# Tuning a nanobody against a DUF4325 domain-containing protein

Target, a DUF4325 domain-containing protein: MKQINIAEEYTITPGARYKKDGAFSGEDFREKYLEPLFVTGDKSKITIVLDGTMGYATSFLEESFGGLVRKFGDKYTNEEIFNRFIFISDEEPACIDEIKQYILEARYSK

Starting nanobody: QVQLVETGGGLVQPGGSLRLSCTASGFTFSKRNMNWVRQAPGKGLEWLSGIRAKTLTAYYADSVKGRFTISRDNAKNTLYLQMNSLQPDDTAVYFCARGFVSASGPNMAYWGQGTQVTVSS

Here is the predicted structure of the unmutated complex.
Amino acid sequence: MKQINIAEEYTITPGARYKKDGAFSGEDFREKYLEPLFVTGDKSKITIVLDGTMGYATSFLEESFGGLVRKFGDKYTNEEIFNRFIFISDEEPACIDEIKQYILEARYSK
Amino acid sequence: QVQLVETGGGLVQPGGSLRLSCTASGFTFSKRNMNWVRQAPGKGLEWLSGIRAKTLTAYYADSVKGRFTISRDNAKNTLYLQMNSLQPDDTAVYFCARGFVSASGPNMAYWGQGTQVTVSS
Repeated sequence: MKQINIAEEYTITPGARYKKDGAFSGEDFREKYLEPLFVTGDKSKITIVLDGTMGYATSFLEESFGGLVRKFGDKYTNEEIFNRFIFISDEEPACIDEIKQYILEARYSK
Repeated sequence: QVQLVETGGGLVQPGGSLRLSCTASGFTFSKRNMNWVRQAPGKGLEWLSGIRAKTLTAYYADSVKGRFTISRDNAKNTLYLQMNSLQPDDTAVYFCARGFVSASGPNMAYWGQGTQVTVSS
């Protein structure tokens, strides 16, 4: 079982969407923490603890999680990607609904 | 429905001090992490400080560490920023925010209209 606590392991001030926009971006988080966990045959749950930060930009969340569909959408359905995660967000439960929307609405395109 | 109203800005000489206030309504203030950000003329948004609701732990950007102090009074639904040793570079509109404010499009933050701070001799 894998757990990622963003505040403890990454940053308390998540940044913008892309690495070119600044430190601790959604692109950077996805590449460093999320993508390595998508190994063929591994269906184990990934727990994401969102609590403890100063908050999240919607662009950070969309790039972190919607970006997984853009990266791996040729291998997994949107639902399969979403179902890999368990989210803990007691401070802002709306983050979970936003992330679900971002994953399910993202599109794989060349 | 969520409202945040910043006050306490004004004109101050270099080296001076100001205390900003942010009055919150429309949500349970005592349960939400709060932040101060600013926007200088022609610049993007800069995060300055945050304070957690649960632990009251305060965080600061390096640019203001040691000069600014964030605090909150949950009984009054009010967030504060004490600003000391102000310099011309601190001239900006200051906003309080619930959540992190990002210049990169829509975000979950709520923020007020801001209060102007001008540091000039």

The target's site is mostly loops: I12 to G15, G52 to A57 with the hydrophobic M54, and the acidic pair E91 and E92. Helices contribute T58, S59, C95 and E98. Numbering runs sequentially along each chain rather than following an antibody scheme, and every mutation is in the nanobody. All structures and rankings here are predictions, with no binding measurements behind them.

The starting nanobody, which has no reliable docking position, is the first running best.

## F100->Y

What does adding a hydroxyl to this CDR3 ring do?

Result: The variant ranks about level with the start, which stays the running best. Neither docks reliably, so there are no contacts to compare.

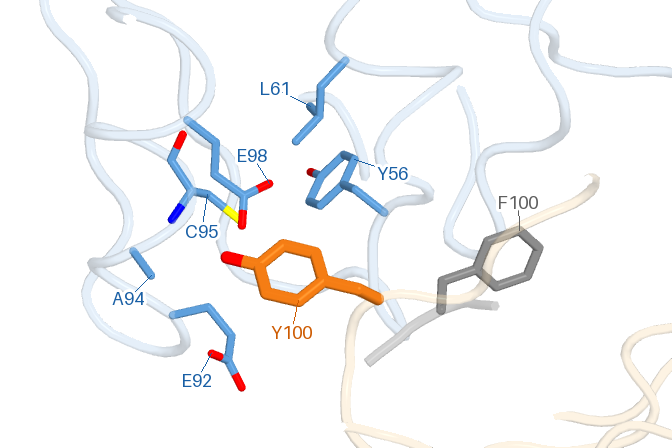
F100->Y near target Y56, E92 and E98, old binder overlaid on the new pose, with the old side chain gray, the new orange and target residues blue. Here and below, any dashes link polar atoms that lie close in one sampled model; the text follows the consensus of the predictions, so the two can differ.

## N33->Y and M108->I

How does a large aromatic in CDR1 fare alongside a branched hydrophobic residue in CDR3?

Result: The pair ranks lower and is dropped. The binding position remains uncertain, and the loss cannot be assigned to either mutation.

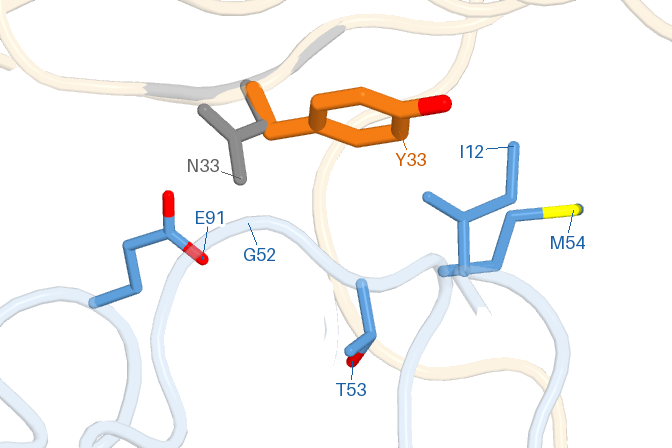
N33->Y near target T53, M54 and E91, with the old binder overlaid on the new pose.

## S104->D

Does a negative charge in place of this CDR3 serine matter?

Result: The ranking hardly moves, so serine stays. Without a dependable pose, the surroundings of the aspartate are unknown.

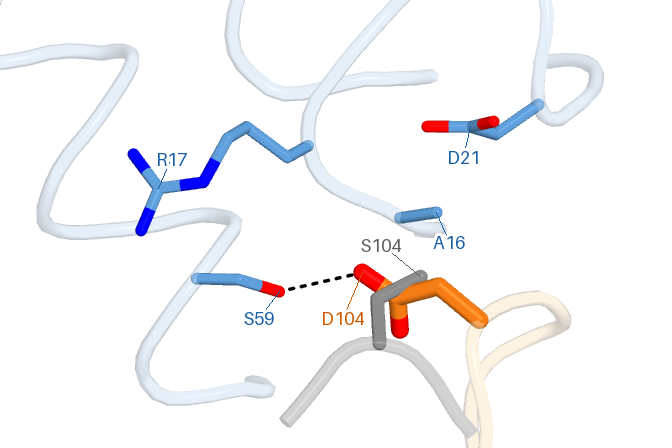
S104->D with target A16, R17, D21 and S59.

## S102->T

What if another CDR3 serine keeps its hydroxyl and gains a methyl group?

Result: This variant roughly ties with the start and is not kept. The chemical change is modest, and the docking remains unsettled.

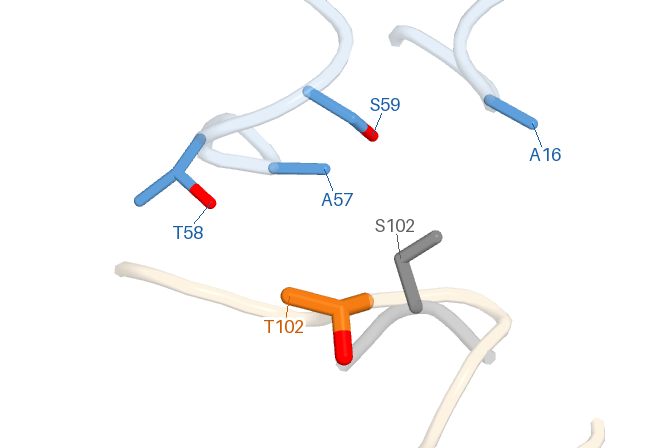
S102->T with target A16, A57, T58 and S59.

## Y59->N

What happens when a CDR2 aromatic ring becomes a small amide?

Result: The rank is essentially unchanged, and Y59 remains. A tie between two uncertainly docked designs says little about the ring's value in a formed interface.

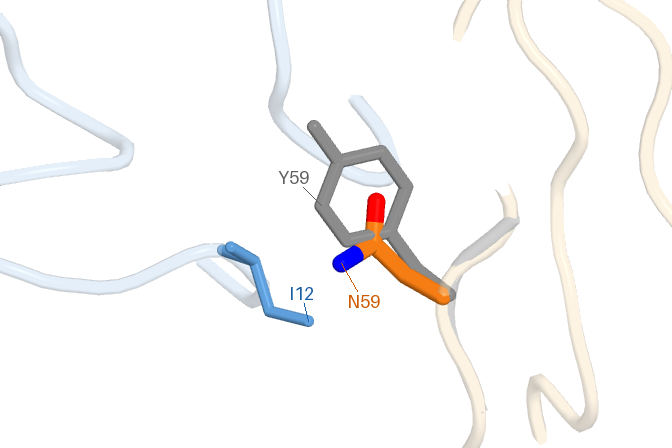
Y59->N near target I12, with the old binder superimposed on the new pose.

## N35->F and G50->L

How does the nanobody respond to hydrophobic bulk in both CDR1 and CDR2?

Result: It ranks lower, leaving the start as the running best. No trustworthy contacts explain why, and the effects of the two mutations cannot be separated.

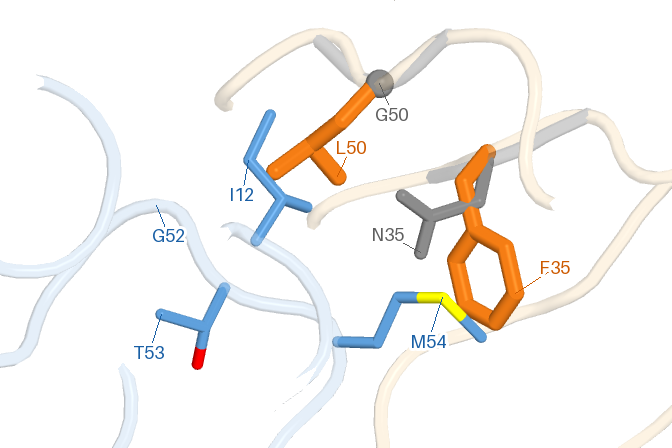
N35->F and G50->L near target I12, G52, T53 and M54, with the old binder overlaid on the new pose.

## R98->K

Are arginine and lysine interchangeable at the base of CDR3?

Result: Lysine ranks lower, so the nanobody keeps R98. Both are positive, suggesting that arginine's shape or hydrogen bonding matters, though neither design docks clearly enough to show how.

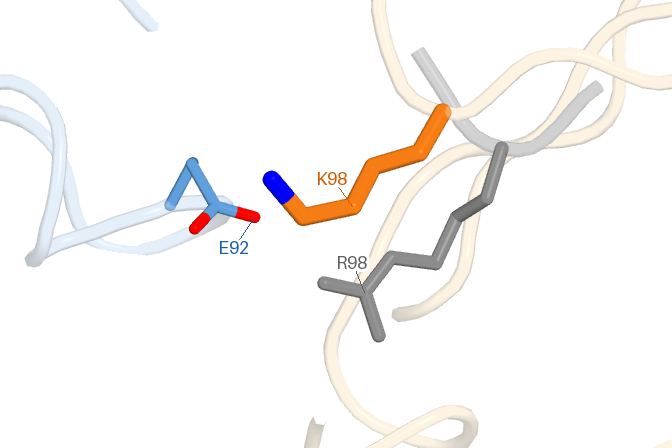
R98->K with target E92.

## F100->Y and M108->R

What if the CDR3 tyrosine comes together with a positive charge in place of M108?

Result: This variant ranks far higher and becomes the running best, carrying both mutations forward. A defined interface now appears. Y100 rests against target T13, M54 and G55, and its backbone hydrogen-bonds to that of M54. R108 lies against target T58 and E98 and forms salt bridges with target E92 and E98.

Since F100->Y alone changes little, the gain points to M108->R, at least with tyrosine present. Arginine's long, positively charged side chain can engage both glutamates, plausibly anchoring CDR3 as neutral methionine cannot.

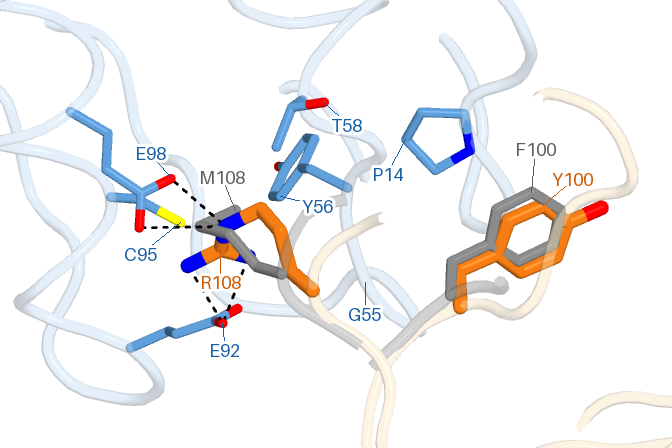
F100->Y and M108->R with target P14, G55, Y56, T58, E92 and E98.

## G50->I

What does a branched side chain do in place of this CDR2 glycine?

Result: The variant ranks far lower and is discarded. G50 only grazes target M54, and with isoleucine the reliable pose disappears. Glycine probably serves by leaving room for the target loop to approach.

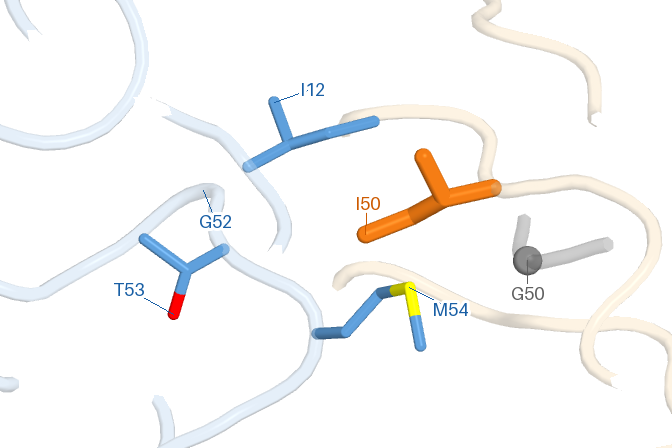
G50->I with target I12, G52, T53 and M54.

## S104->G

What follows from removing this CDR3 side chain altogether?

Result: Glycine ranks far lower, so S104 stays. Serine brushes target A16 and S59, whereas glycine holds no lasting contact. So light a touch hardly explains the size of the drop; added flexibility in CDR3 is one possible cause.

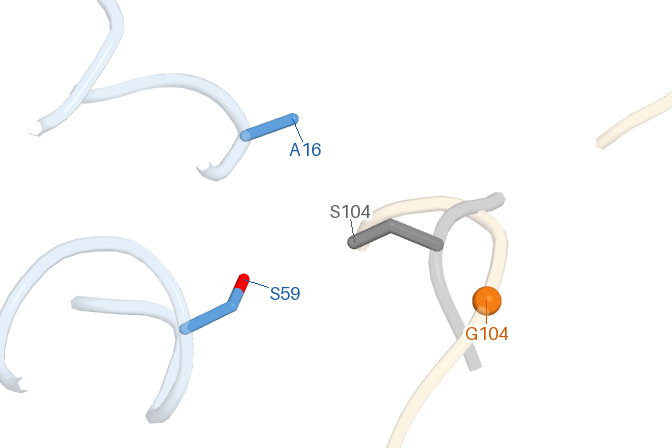
S104->G with target A16 and S59.

## R52->Q

How does a neutral amide compare with arginine in CDR2?

Result: Glutamine ranks higher and joins the running best. R52 leans on target G52 and forms a salt bridge with target E91, while Q52 instead hydrogen-bonds to the backbone of target G52. The shorter side chain may fit this loop more comfortably. A salt bridge is not automatically the better contact, since charged groups pay a price for shedding water.

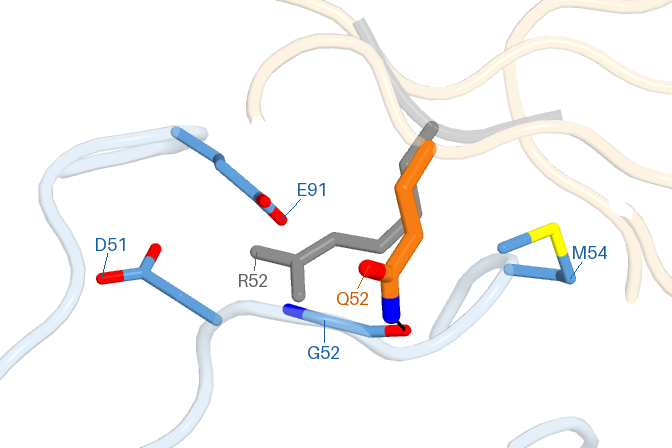
R52->Q with target D51, G52, M54 and E91.

## N33->H

What happens when this CDR1 amide becomes a polar ring?

Result: The design ranks far lower, and N33 is retained. Asparagine sits against target M54 and hydrogen-bonds to target E91 and the backbone of target T53. With histidine, the nanobody has no dependable placement. The ring can form hydrogen bonds too, but probably cannot reproduce the amide's geometry in this space.

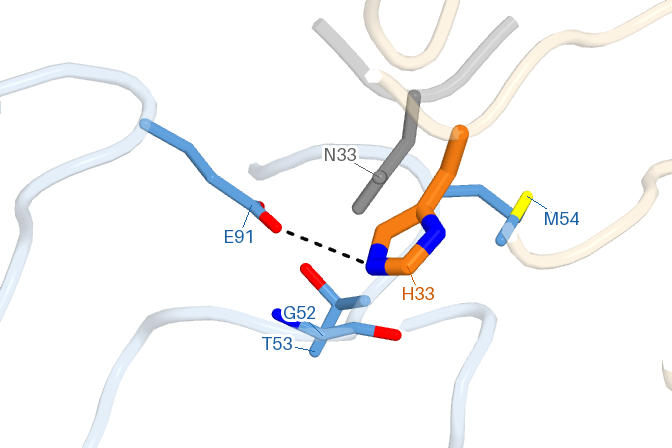
N33->H with target G52, T53, M54 and E91.

## G99->I

What is the effect of adding hydrophobic surface at this CDR3 glycine?

Result: Isoleucine ranks lower and is not adopted. G99 lightly touches target M54 and G55, and I99 presses more fully against G55. Elsewhere, however, nanobody N35 loses its hydrogen bond to the target M54 backbone, and R108 loses its salt bridge with target E92. The bulk seems to gain local contact by shifting the surrounding interface.

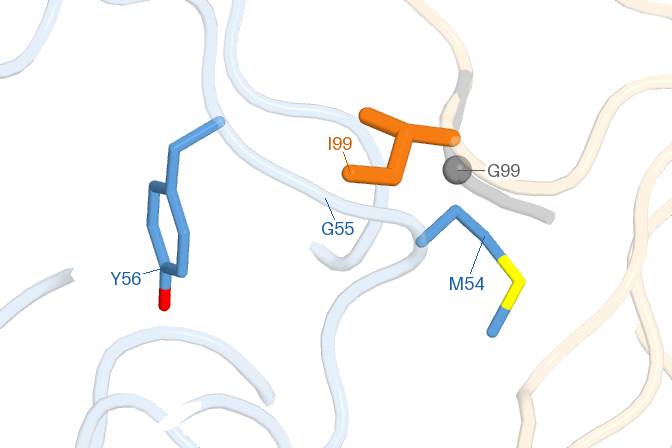
G99->I with target M54, G55 and Y56.

## N33->T

How does a small hydroxyl-bearing residue compare with the CDR1 asparagine?

Result: Threonine ranks far lower, leaving the running best unchanged. It keeps the contact with target M54 and the hydrogen bond to target E91, but loses the bond to the target T53 backbone. Nanobody framework residue W47 also trades contact with target I12 for M54. Taken with histidine, this suggests that position 33 depends on asparagine's particular reach and shape, beyond simple polarity.

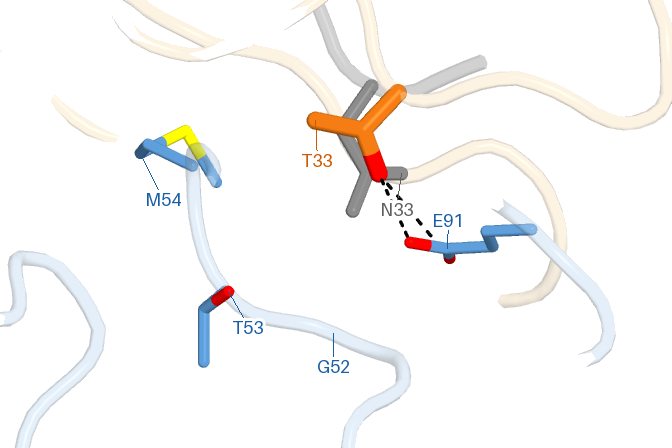
N33->T with target G52, T53, M54 and E91.

## R32->I

What if a charged CDR1 residue turns hydrophobic?

Result: The variant ranks lower, so R32 stays. Arginine lies against target E92 and forms a salt bridge with it, while isoleucine merely skims target E91. Unlike the change at nanobody position 52, this one gives up a charge pair with no hydrogen bond in return, which likely suits the acidic patch poorly.

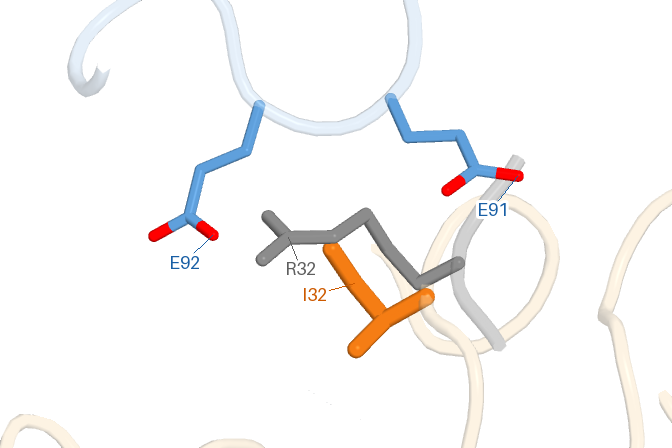
R32->I with target E91 and E92.

## Y100->L

How does an aliphatic side chain compare with the CDR3 tyrosine?

Result: Leucine ranks higher and is carried forward. In the design with Q52, Y100's contact is a backbone-to-backbone hydrogen bond with target M54. That bond is not seen with L100, which instead nestles against target T13, P14, M54 and G55. Its smaller, branched side chain appears to fit better where the two target loops meet.

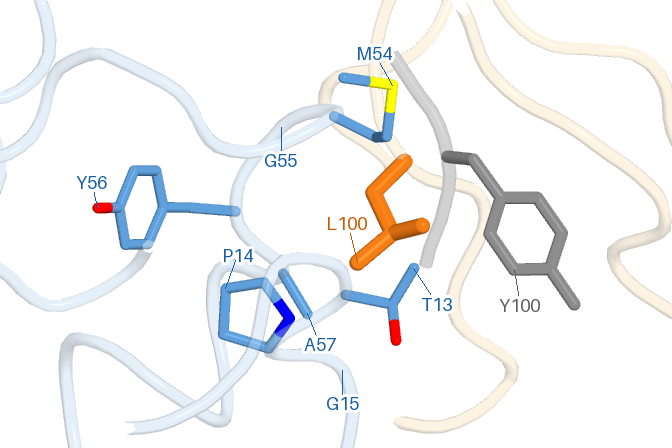
Y100->L with target T13, P14, G15, M54, G55, Y56 and A57.

## The overall best design

The best design carries R52->Q, F100->L and M108->R. It ranks far higher than the start and has a confidently predicted interface.

Its sequence: QVQLVETGGGLVQPGGSLRLSCTASGFTFSKRNMNWVRQAPGKGLEWLSGIQAKTLTAYYADSVKGRFTISRDNAKNTLYLQMNSLQPDDTAVYFCARGLVSASGPNRAYWGQGTQVTVSS

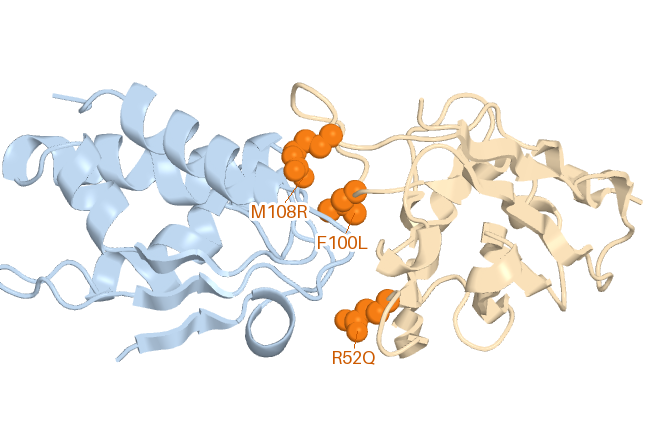
The whole final complex, with the target pale blue, the nanobody pale orange and side chains that differ from the start as orange spheres.

## What this target wants from a binder

The predictions favor neutral amides that hydrogen-bond to the backbone of the target's M54 loop: nanobody Q52 to target G52, N33 to target T53 and N35 to target M54. N33 also bonds to target E91, and neither histidine nor threonine stands in for it.

Nonpolar contacts surround these bonds. Leucine is preferred to tyrosine at nanobody position 100, between target T13, P14, M54 and G55. Nanobody W47 covers target I12 and T13, and Y59 meets target I12 and M54, although no variant tests these aromatics in a well-defined interface.

Toward the acidic patch, the predictions favor arginine at nanobody positions 32 and 108. R108 pairs with target E92 and E98 and hydrogen-bonds to the target Y56 backbone, while the backbone of nanobody P106 bonds to target T58. Charge needs the right placement, as the preference for glutamine at nanobody position 52 shows.

For better predicted binding, avoid bulky replacements such as isoleucine at nanobody G50 and G99, glycine in place of S104, and the loss of the N33 amide or the R32 charge.